# Stepwise substitutions in an antibody Fv against a DUF4031 domain-containing protein

The target is a DUF4031 domain-containing protein: MENLTYITDKKRHLICEPYSLENLHRMAVELNINACWFHGGKYPHYDIPKRRIADIEERCKIVRPRELLQIIKDNQ

The starting Fv, with heavy and light chains each numbered sequentially: VH: EVQLVESGPALVKPTQTLTLTCSFSGFSLSDDDVADSWIRQPPGKALEWLALIYTIDGDSYITYSSSLKTRLTISKDTSKSQVVLTMTNMDPVDTATYYCARASPYDPSRSVEFGLWGRGTLVTVSS VL: QPVLTQPPSASGTPGQRVTISCSGSSSLLGYVGVSWYQQVPGTAPKLLIYGNNKRPSGVPDRFSGSKSATSASLAISGLQSEDEADYYCAAYDLSLNPYYVFGGGTKLTVL

Folding the sequences together gives this model.
């Protein structure tokens, strides 16, 4: 299994690279984020629970919201 | 001690709208850190998930059971620590115990599926 | 509509090991794991297992869970009379937004 890079925009959106639905759910398991915070619509991602912002962001590459959206779009 | 308490009518006539309230008390968690759900159970039958809600910075994120979504509305009032479920056009087949439940209520290490449940409230739909 | 399938009943004698199976589609079993709930008649469900094999604080280690590619199992070792209850598996269907699915339930009788 490849290591994942976790990515956030500091607006509580969370994704990973390599980007895929499978890897998003793997990321959630690795970070202990309940699947109820998953958004599976047009731009699949997880939301970061408020108490987890500090500890999850420390593990993430920080990008702008536009960049986060572009990563999703490039891998659809 | 954290408690979930369901409240609402015990008896509803067919076609009426059901409104149920789940009230949270005890050690207060930020409402952004939790997801809340309604689950029902007809007498002698299996559990059925109905709806889920959580909030991010005041915005609500909601998922409904696909078979019931046209009849369901869930909302959360963070100032009152309450979650409300509305179900329209009730029918005798909707007779069930209705539970509210919370994901990840007090396990700071991890999110768990519904680890905290109310005691449930029986709603009978009959003439 | 996705389903999780459980046997409607199971039984065992005190001190023995019993297992309860749960089968479902890969969209239900494949991603974030299966949970198990115990429901004593007349009470609310209680979470026993989450993430296939993890126990919340306060759940005895004689309750254990496992998962294969096509099914999940709850095992109860050292069966006790108070284990007589209904048992439900559950999982998120993550094919779109999170949609939580309960199995049909298994009534466990302790003989």
């Amino acid at each position: 299994m490849e290591n994942l890079t976790y990515i956030t925009d500091k607006k509580r959106h969370l994704i990973c690279e390599p980007y895929s639905l499978e890897n998003l759910h793997r990321m959630a398991v690795e970070l202990n984020i309940n699947a109820c915070w998953f958004h599976g619509g047009k731009y699949p991602h997880y939301d970061i629970p408020k108490r987890r912002i500090a500890d999850i962001e420390e593990r993430c590459k920080i990008v702008r919201p536009r960049e986060l959206l572009q990563i999703i779009k490039d891998n659809q | 001690e954290v408690q979930l308490v369901e409240s609402g009518p015990a008896l509803v006539k067919p076609t009426q709208t059901l409104t149920l309230t789940c009230s949270f008390s005890g050690f207060s968690l930020s409402d952004d850190d939790v997801a809340d759900s309604w689950i029902r159970q007809p007498p002698g039958k299996a559990l059925e998930w109905l709806a889920l809600i959580y909030t991010i910075d005041g915005d609500s994120y909601i998922t409904y059971s696909s078979s019931l979504k046209t009849r369901l509305t869930i909302s959360k009032d963070t100032s009152k620590s309450q979650v409300v479920l509305t179900m329209t056009n009730m029918d005798p087949v909707d007779t069930a115990t209705y539970y509210c439940a919370r994901a990840s209520p007090y396990d700071p290490s991890r999110s768990v599926e519904f680890g905290l449940w109310g005691r449930g409230t029986l709603v009978t739909v009959s003439s | 509509q996705p389903v999780l399938t459980q046997p409607p009943s199971a039984s065992g004698t005190p001190g023995q090991r019993v297992t309860i199976s749960c089968s479902g589609s890969s969209s239900l079993l494949g991603y974030v794991g299966v949970s198990w709930y115990q429901q004593v008649p007349g009470t609310a469900p209680k979470l026993l297992i989450y993430g296939n094999n993890k126990r919340p604080s306060g759940v005895p280690d004689r309750f254990s869970g496992s998962k294969s590619a096509t099914s999940a199992s709850l095992a109860i070792s050292g069966l006790q009379s108070e284990d007589e209850a209904d048992y439900y598996c559950a999982a998120y269907d993550l094919s779109l937004n999170p949609y939580y699915v309960f199995g049909g339930g298994t009534k466990l009788t302790v003989l």

All structures and effects on binding described here are computational predictions, not measurements.

## Step 1: heavy Y61F and light L96M

With heavy Y61F and light L96M, the design ranks lower than the start, which remains the current lead. Heavy Tyr61 originally rests against target His39, while light Leu96 only grazes target Phe38, Gly40 and Gly41. The variant cannot be placed reliably, so its contacts cannot show whether the missing hydroxyl or the flexible methionine matters.

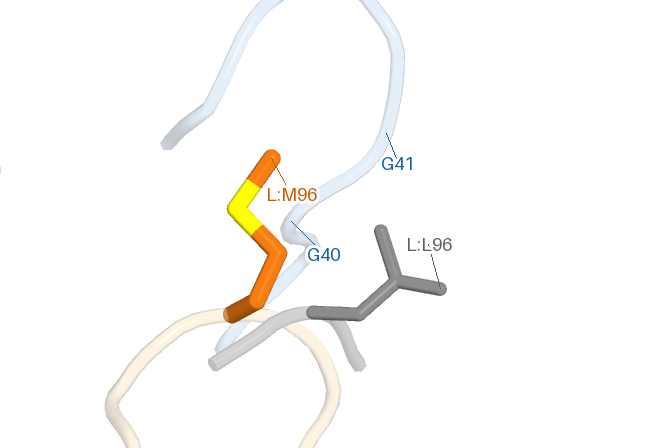
Light L96M near target Gly40 and Gly41, with the old side chain in gray, the new one in orange and target residues in blue. Here and below, any dashes link polar atoms that lie close in one sampled model; the description keeps to bonds found in a majority of the models.

## Step 2: heavy R110T and light P98S

The modelled interface improves with heavy R110T and light P98S, and both are carried forward. Heavy Arg110 lies against target Asn32, whereas Thr110 has no stable partner. Light Pro98 packs against target Phe38, and Ser98 instead hydrogen-bonds to the backbone of target Ala35 and Phe38. Unlike proline, serine can donate hydrogen bonds, which may suit this accessible backbone, though neither substitution is tested alone.

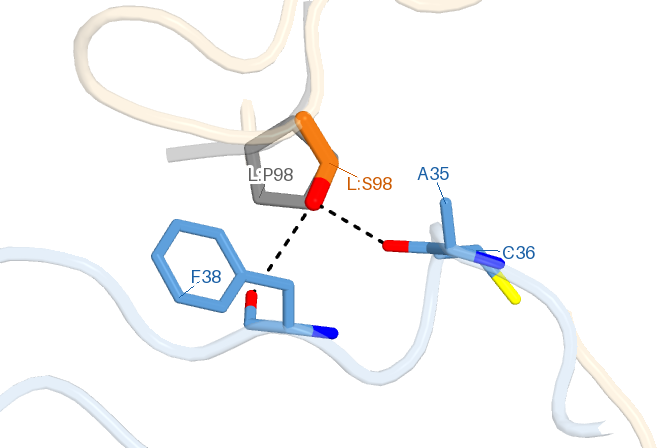
Light P98S beside target Ala35, Cys36 and Phe38.

## Step 3: heavy L29D and A103L

Heavy L29D and A103L leave predicted affinity about the same, so the current lead stays. Heavy Asp29 gives up the contact Leu29 makes with target Arg51. Heavy Ala103 only skims target Asn34, while the longer Leu103 reaches target Cys36, which heavy Ala35 no longer touches. These gains and losses may cancel.

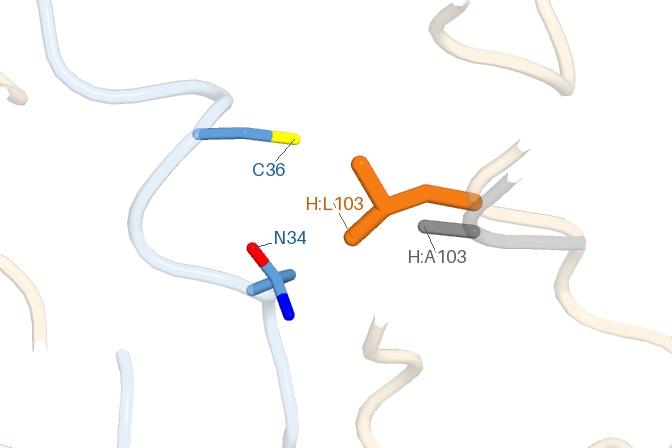
Heavy A103L with target Asn34 and Cys36.

## Step 4: heavy V112L and light Y31N

Pairing heavy V112L with light Y31N is computed to be strongly unfavorable. In the current lead, the backbone of heavy Val112 hydrogen-bonds to target Asn34, and light Tyr31 covers Glu22 and His25 on a target helix. No dependable binding mode emerges for the variant. Asparagine may be too small to replace the ring, but the leucine could also contribute.

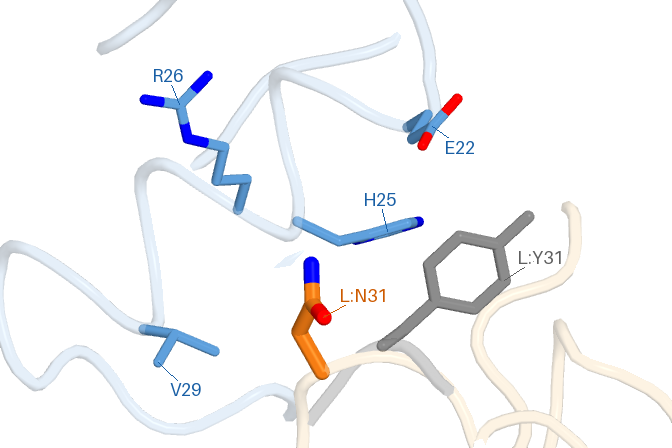
Light Y31N facing target Glu22, His25, Arg26 and Val29.

## Step 5: heavy L29I and D57F, light Y92A

Predicted affinity decreases sharply with heavy L29I, heavy D57F and light Y92A. Beforehand, heavy Leu29 touches target Arg51, heavy Asp57 forms a salt bridge with target Arg12, and light Tyr92 hydrogen-bonds to target Asn34 while covering Ala35 and Cys36. The new contacts are uncertain, but removing both a charge and a large contacting ring is plausibly costly.

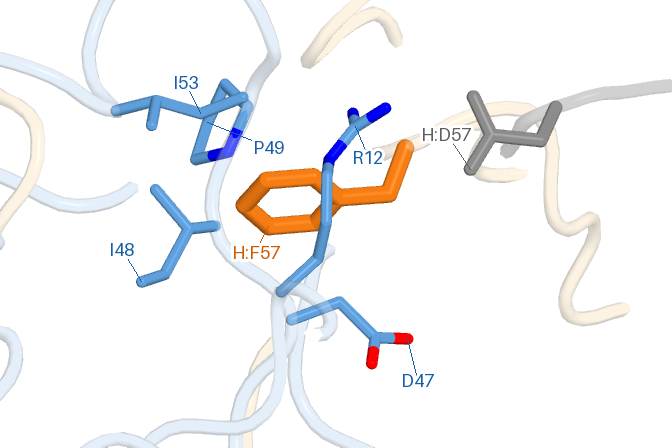
Heavy D57F, overlaid on the earlier design's pose, near target Arg12, Asp47, Ile48 and Pro49.

## Step 6: heavy A35V, Y54R and G58D

The variant carrying heavy A35V, Y54R and G58D ranks higher and becomes the current lead. Heavy Tyr54 packs against target Trp37 and hydrogen-bonds to His39 and Asp47. Arg54 keeps the Trp37 contact, forms a salt bridge with Asp47 and bonds to the target backbone at Cys36 and Phe38. Its long, positively charged side chain seems well matched to an aromatic ring beside an acid. Heavy Val35 touches target Cys36 as alanine does, and heavy position 58 stays unengaged.

The binding geometry also shifts. Heavy Tyr61, Asp107 and Pro108 gain contacts with target Gly40, Asn34 and Asn32, respectively, while the losses include the salt bridge from heavy Asp32 to target Arg12. The credit therefore belongs to the combination.

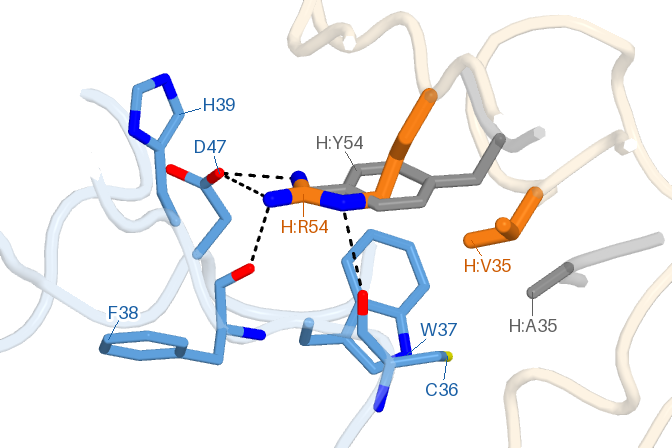
Heavy Y54R and A35V with target Cys36, Trp37, Phe38, His39 and Asp47.

## Step 7: heavy S104A and light S95V

Heavy S104A with light S95V underperforms the current lead in silico by a wide margin. Heavy Ser104 only brushes target Asn34, and Ala104 loses that touch. Light Ser95 skims target Leu21 and Phe38, and Val95 only Leu21. Such faint contacts hardly explain the drop. The effect may be indirect, since heavy Arg54, Tyr106 and Asp107 lose interactions with target Phe38, Arg51 and Asn34, respectively.

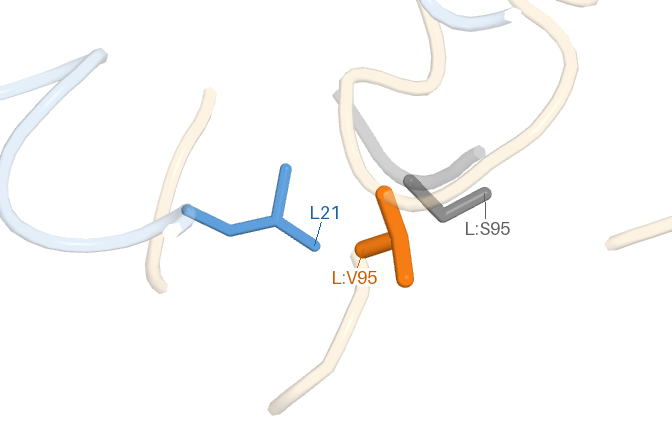
Light S95V next to target Leu21.

## Step 8: heavy D33L and light Y92R

The modelled interface deteriorates severely under heavy D33L and light Y92R. In the current lead, heavy Asp33 pairs with target Arg12 and lies against Trp37 and Lys50, while light Tyr92 rests on target Ala35. The variant's placement is unresolved. Removing an acid from a basic patch and putting a charge beside a nonpolar one could both hurt.

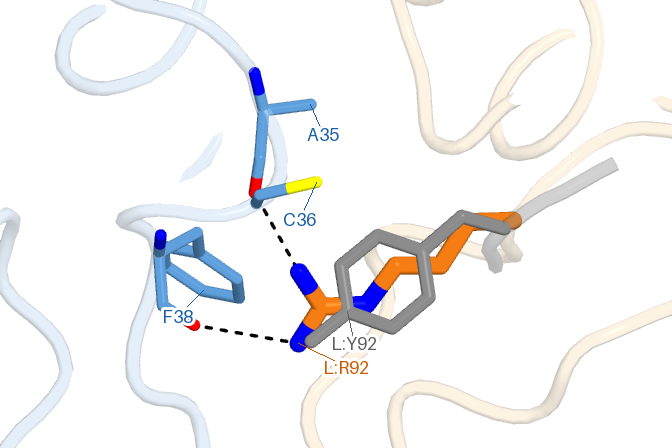
Light Y92R near target Ala35, Cys36 and Phe38.

## Step 9: heavy Y61I and S104G, light Y92G

Together, heavy Y61I, heavy S104G and light Y92G rank far lower. They remove the heavy Tyr61 ring from target His39 and Gly40, the light Tyr92 ring from target Ala35, and a serine that grazes target Asn34. No trustworthy complex is predicted. Lost aromatic surface is a likely cause, and the glycines may also loosen their loops.

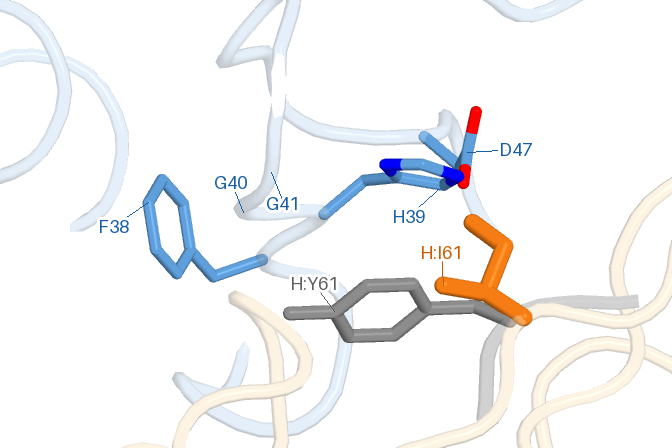
Heavy Y61I, superimposed on the earlier design's pose, near target Phe38, His39, Gly40 and Gly41.

## Step 10: heavy S104A and E113P

Heavy S104A plus E113P is computed to be unfavorable. Heavy Glu113 hydrogen-bonds to target Asn34, which Pro113 scarcely reaches, and heavy position 104 stays marginal. Nearby, heavy Asp107, Pro108 and Ser109 lose interactions with target Asn34, Asn32 and Ala35. Despite gains elsewhere, this suggests a disturbed CDR-H3 loop, perhaps because proline restricts the backbone.

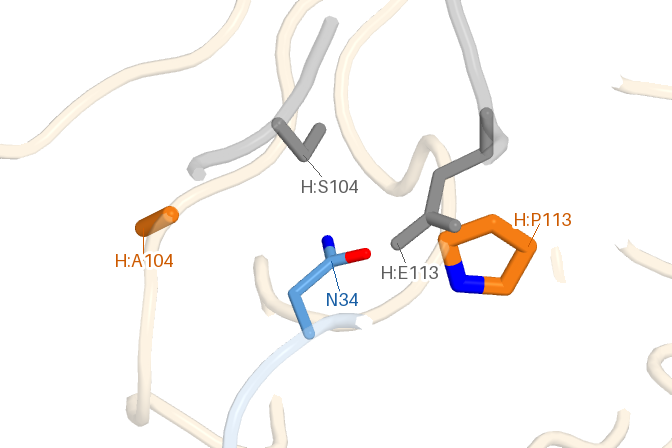
Heavy E113P and S104A around target Asn34.

## Step 11: heavy S109T and light Y92F

Predicted affinity decreases with heavy S109T and light Y92F. Heavy Ser109 shares a main-chain hydrogen bond with target Ala35, whereas Thr109 only brushes target residues Asn32 to Ala35. Light Phe92 keeps the tyrosine's contact with target Ala35 and adds Cys36. Threonine's branching may displace the loop, although the missing tyrosine hydroxyl could matter too.

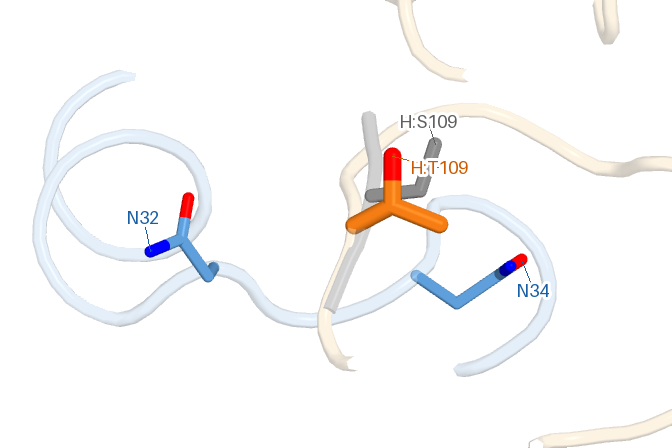
Heavy S109T near target Asn32 and Asn34, with the old binder overlaid on the new pose.

## Step 12: heavy R54T and Y61W, light L94F

The design with heavy R54T, heavy Y61W and light L94F greatly underperforms in silico. Its orientation is uncertain, leaving only the old contacts as clues. Threonine cannot reproduce the salt bridge from heavy Arg54 to target Asp47. Larger side chains may also fit poorly where heavy Tyr61 meets target His39 and Gly40, and where light Leu94 nestles among target His25, Ala35 and Phe38.

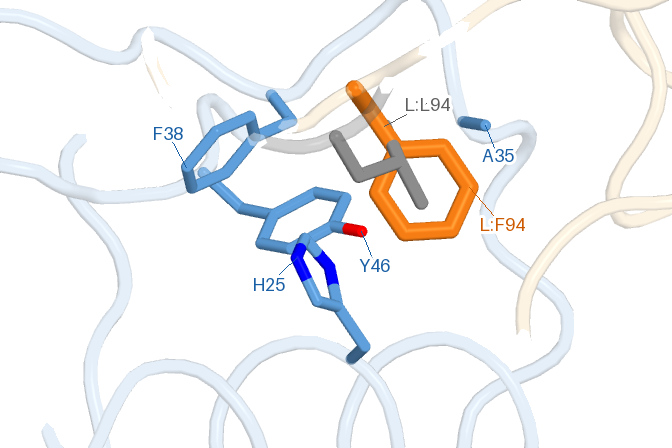
Light L94F among target His25, Ala35, Phe38 and Tyr46.

## Step 13: heavy D57Y and Y106Q

Heavy D57Y and Y106Q rank about level with the current lead and are not kept. Heavy Tyr57 trades the aspartate's salt bridge with target Arg12 for packing against Arg12, Ile48 and Lys50 and a hydrogen bond to the Ile48 backbone. Heavy Asp59 takes over the salt bridge. Meanwhile, heavy Gln106 loses the tyrosine's contacts with target Pro49 and Arg51, possibly offsetting any benefit.

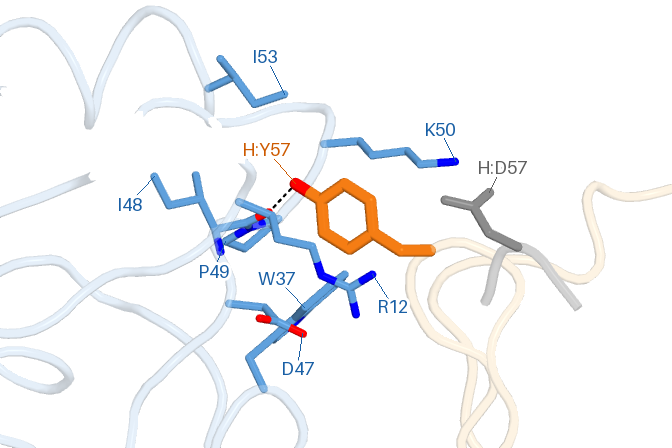
Heavy D57Y near target Arg12, Ile48 and Lys50, with the old binder superimposed on the new pose.

## Step 14: heavy D33Q and V112L

With heavy D33Q and V112L, the modelled interface deteriorates. Heavy Asp33 engages target Arg12, Trp37 and Lys50, but neutral Gln33 merely grazes Arg51. Heavy Leu112 keeps the valine's contact with target Cys36 and loses Ala35. Both positions also feature in earlier setbacks, consistent with a preference for an acid at 33 and a compact residue at 112.

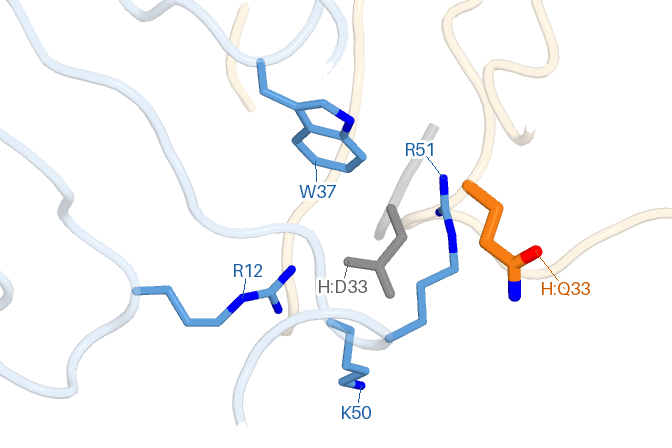
Heavy D33Q with target Arg12, Trp37, Lys50 and Arg51.

## Step 15: heavy V35F and R54H, light Y92E

Heavy V35F, heavy R54H and light Y92E are computed to be highly unfavorable as a set. The new contacts cannot be read with confidence. Phenylalanine may crowd the spot where heavy Val35 meets target Cys36, and histidine lacks the reach and steady charge that heavy Arg54 offers target Asp47. Glutamate replaces the light Tyr92 ring beside target Ala35 with a charge.

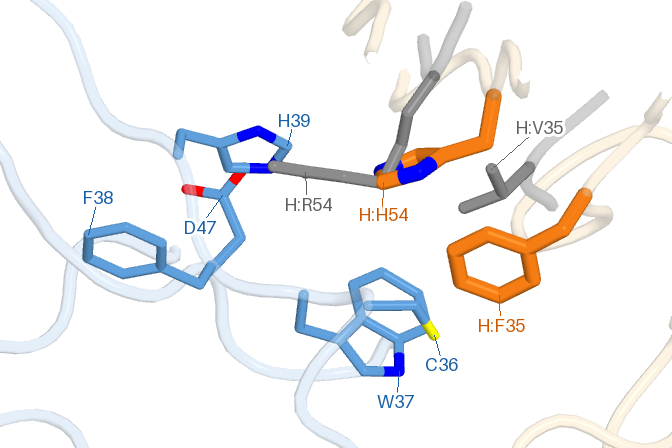
Heavy R54H and V35F beside target Cys36, Trp37, Phe38, His39 and Asp47.

## Step 16: heavy A103L and light D93Y

Predicted affinity increases greatly with heavy A103L and light D93Y, making this the current lead. Heavy Ala103 has no stable partner, whereas Leu103 packs against target Asn34. Light position 93 makes no lasting contact before or after. Elsewhere, heavy Asp33 gains contacts with target Pro49 and Arg51, and heavy Val35 with target Trp37, while heavy Tyr106, Asp107 and Ser109 give up earlier interactions.

Leucine may fill spare room, yet A103L brings no net gain in step 3, alongside L29D in an earlier lead. The surrounding sequence, or an indirect effect of light Tyr93, may make the difference.

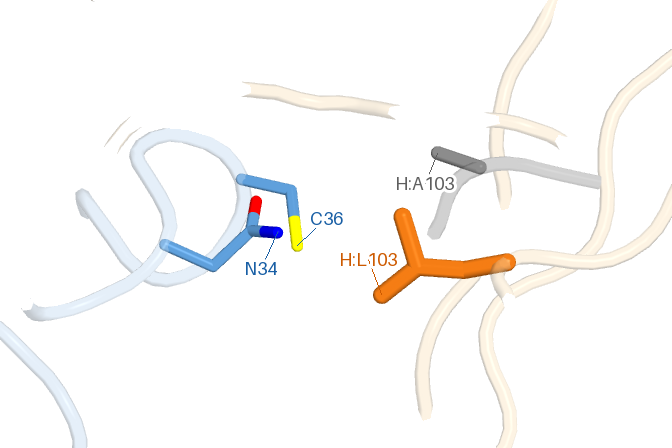
Heavy A103L beside target Asn34 and Cys36.

## The resulting design

The best design overall comes from step 16 and carries heavy A35V, Y54R, G58D, A103L and R110T with light D93Y and P98S. It ranks far higher than the start, and its interface is predicted with confidence.

Its sequence is: VH: EVQLVESGPALVKPTQTLTLTCSFSGFSLSDDDVVDSWIRQPPGKALEWLALIRTIDDDSYITYSSSLKTRLTISKDTSKSQVVLTMTNMDPVDTATYYCARLSPYDPSTSVEFGLWGRGTLVTVSS VL: QPVLTQPPSASGTPGQRVTISCSGSSSLLGYVGVSWYQQVPGTAPKLLIYGNNKRPSGVPDRFSGSKSATSASLAISGLQSEDEADYYCAAYYLSLNSYYVFGGGTKLTVL

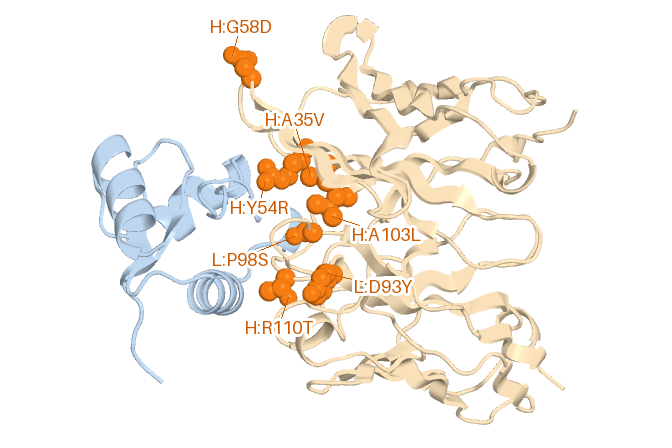
The whole final complex, with the target in pale blue, the binder in pale orange and side chains that differ from the start as orange spheres.

## What this target wants from a binder

The predictions favor a binder that surrounds the target stretch from Asn34 to Gly40 with nonpolar packing and hydrogen bonds. Aliphatic side chains at heavy Val35, Leu103 and Val112 and light Leu94 supply packing, along with tyrosines at heavy 61 and light 92. Heavy Glu113 and the CDR-H3 backbone provide hydrogen bonds around target Asn34 and Ala35, while light Tyr31 covers the neighboring helix. Small polar residues at heavy 110 and light 98 are favored as a pair.

The preferred charges complement the target: heavy Arg54 reaches target Asp47 beside Trp37, and heavy Asp32 and Asp33 face target Lys50 and Arg51.

The predictions disfavor neutralizing heavy Asp33, shortening heavy Arg54, replacing heavy Tyr61 or light Tyr31 or Tyr92, enlarging heavy Val112, and altering heavy Ser104, Ser109 or Glu113. Because every step combines substitutions, these preferences remain inferences, best supported where setbacks recur, as at light Tyr92 and heavy Tyr61.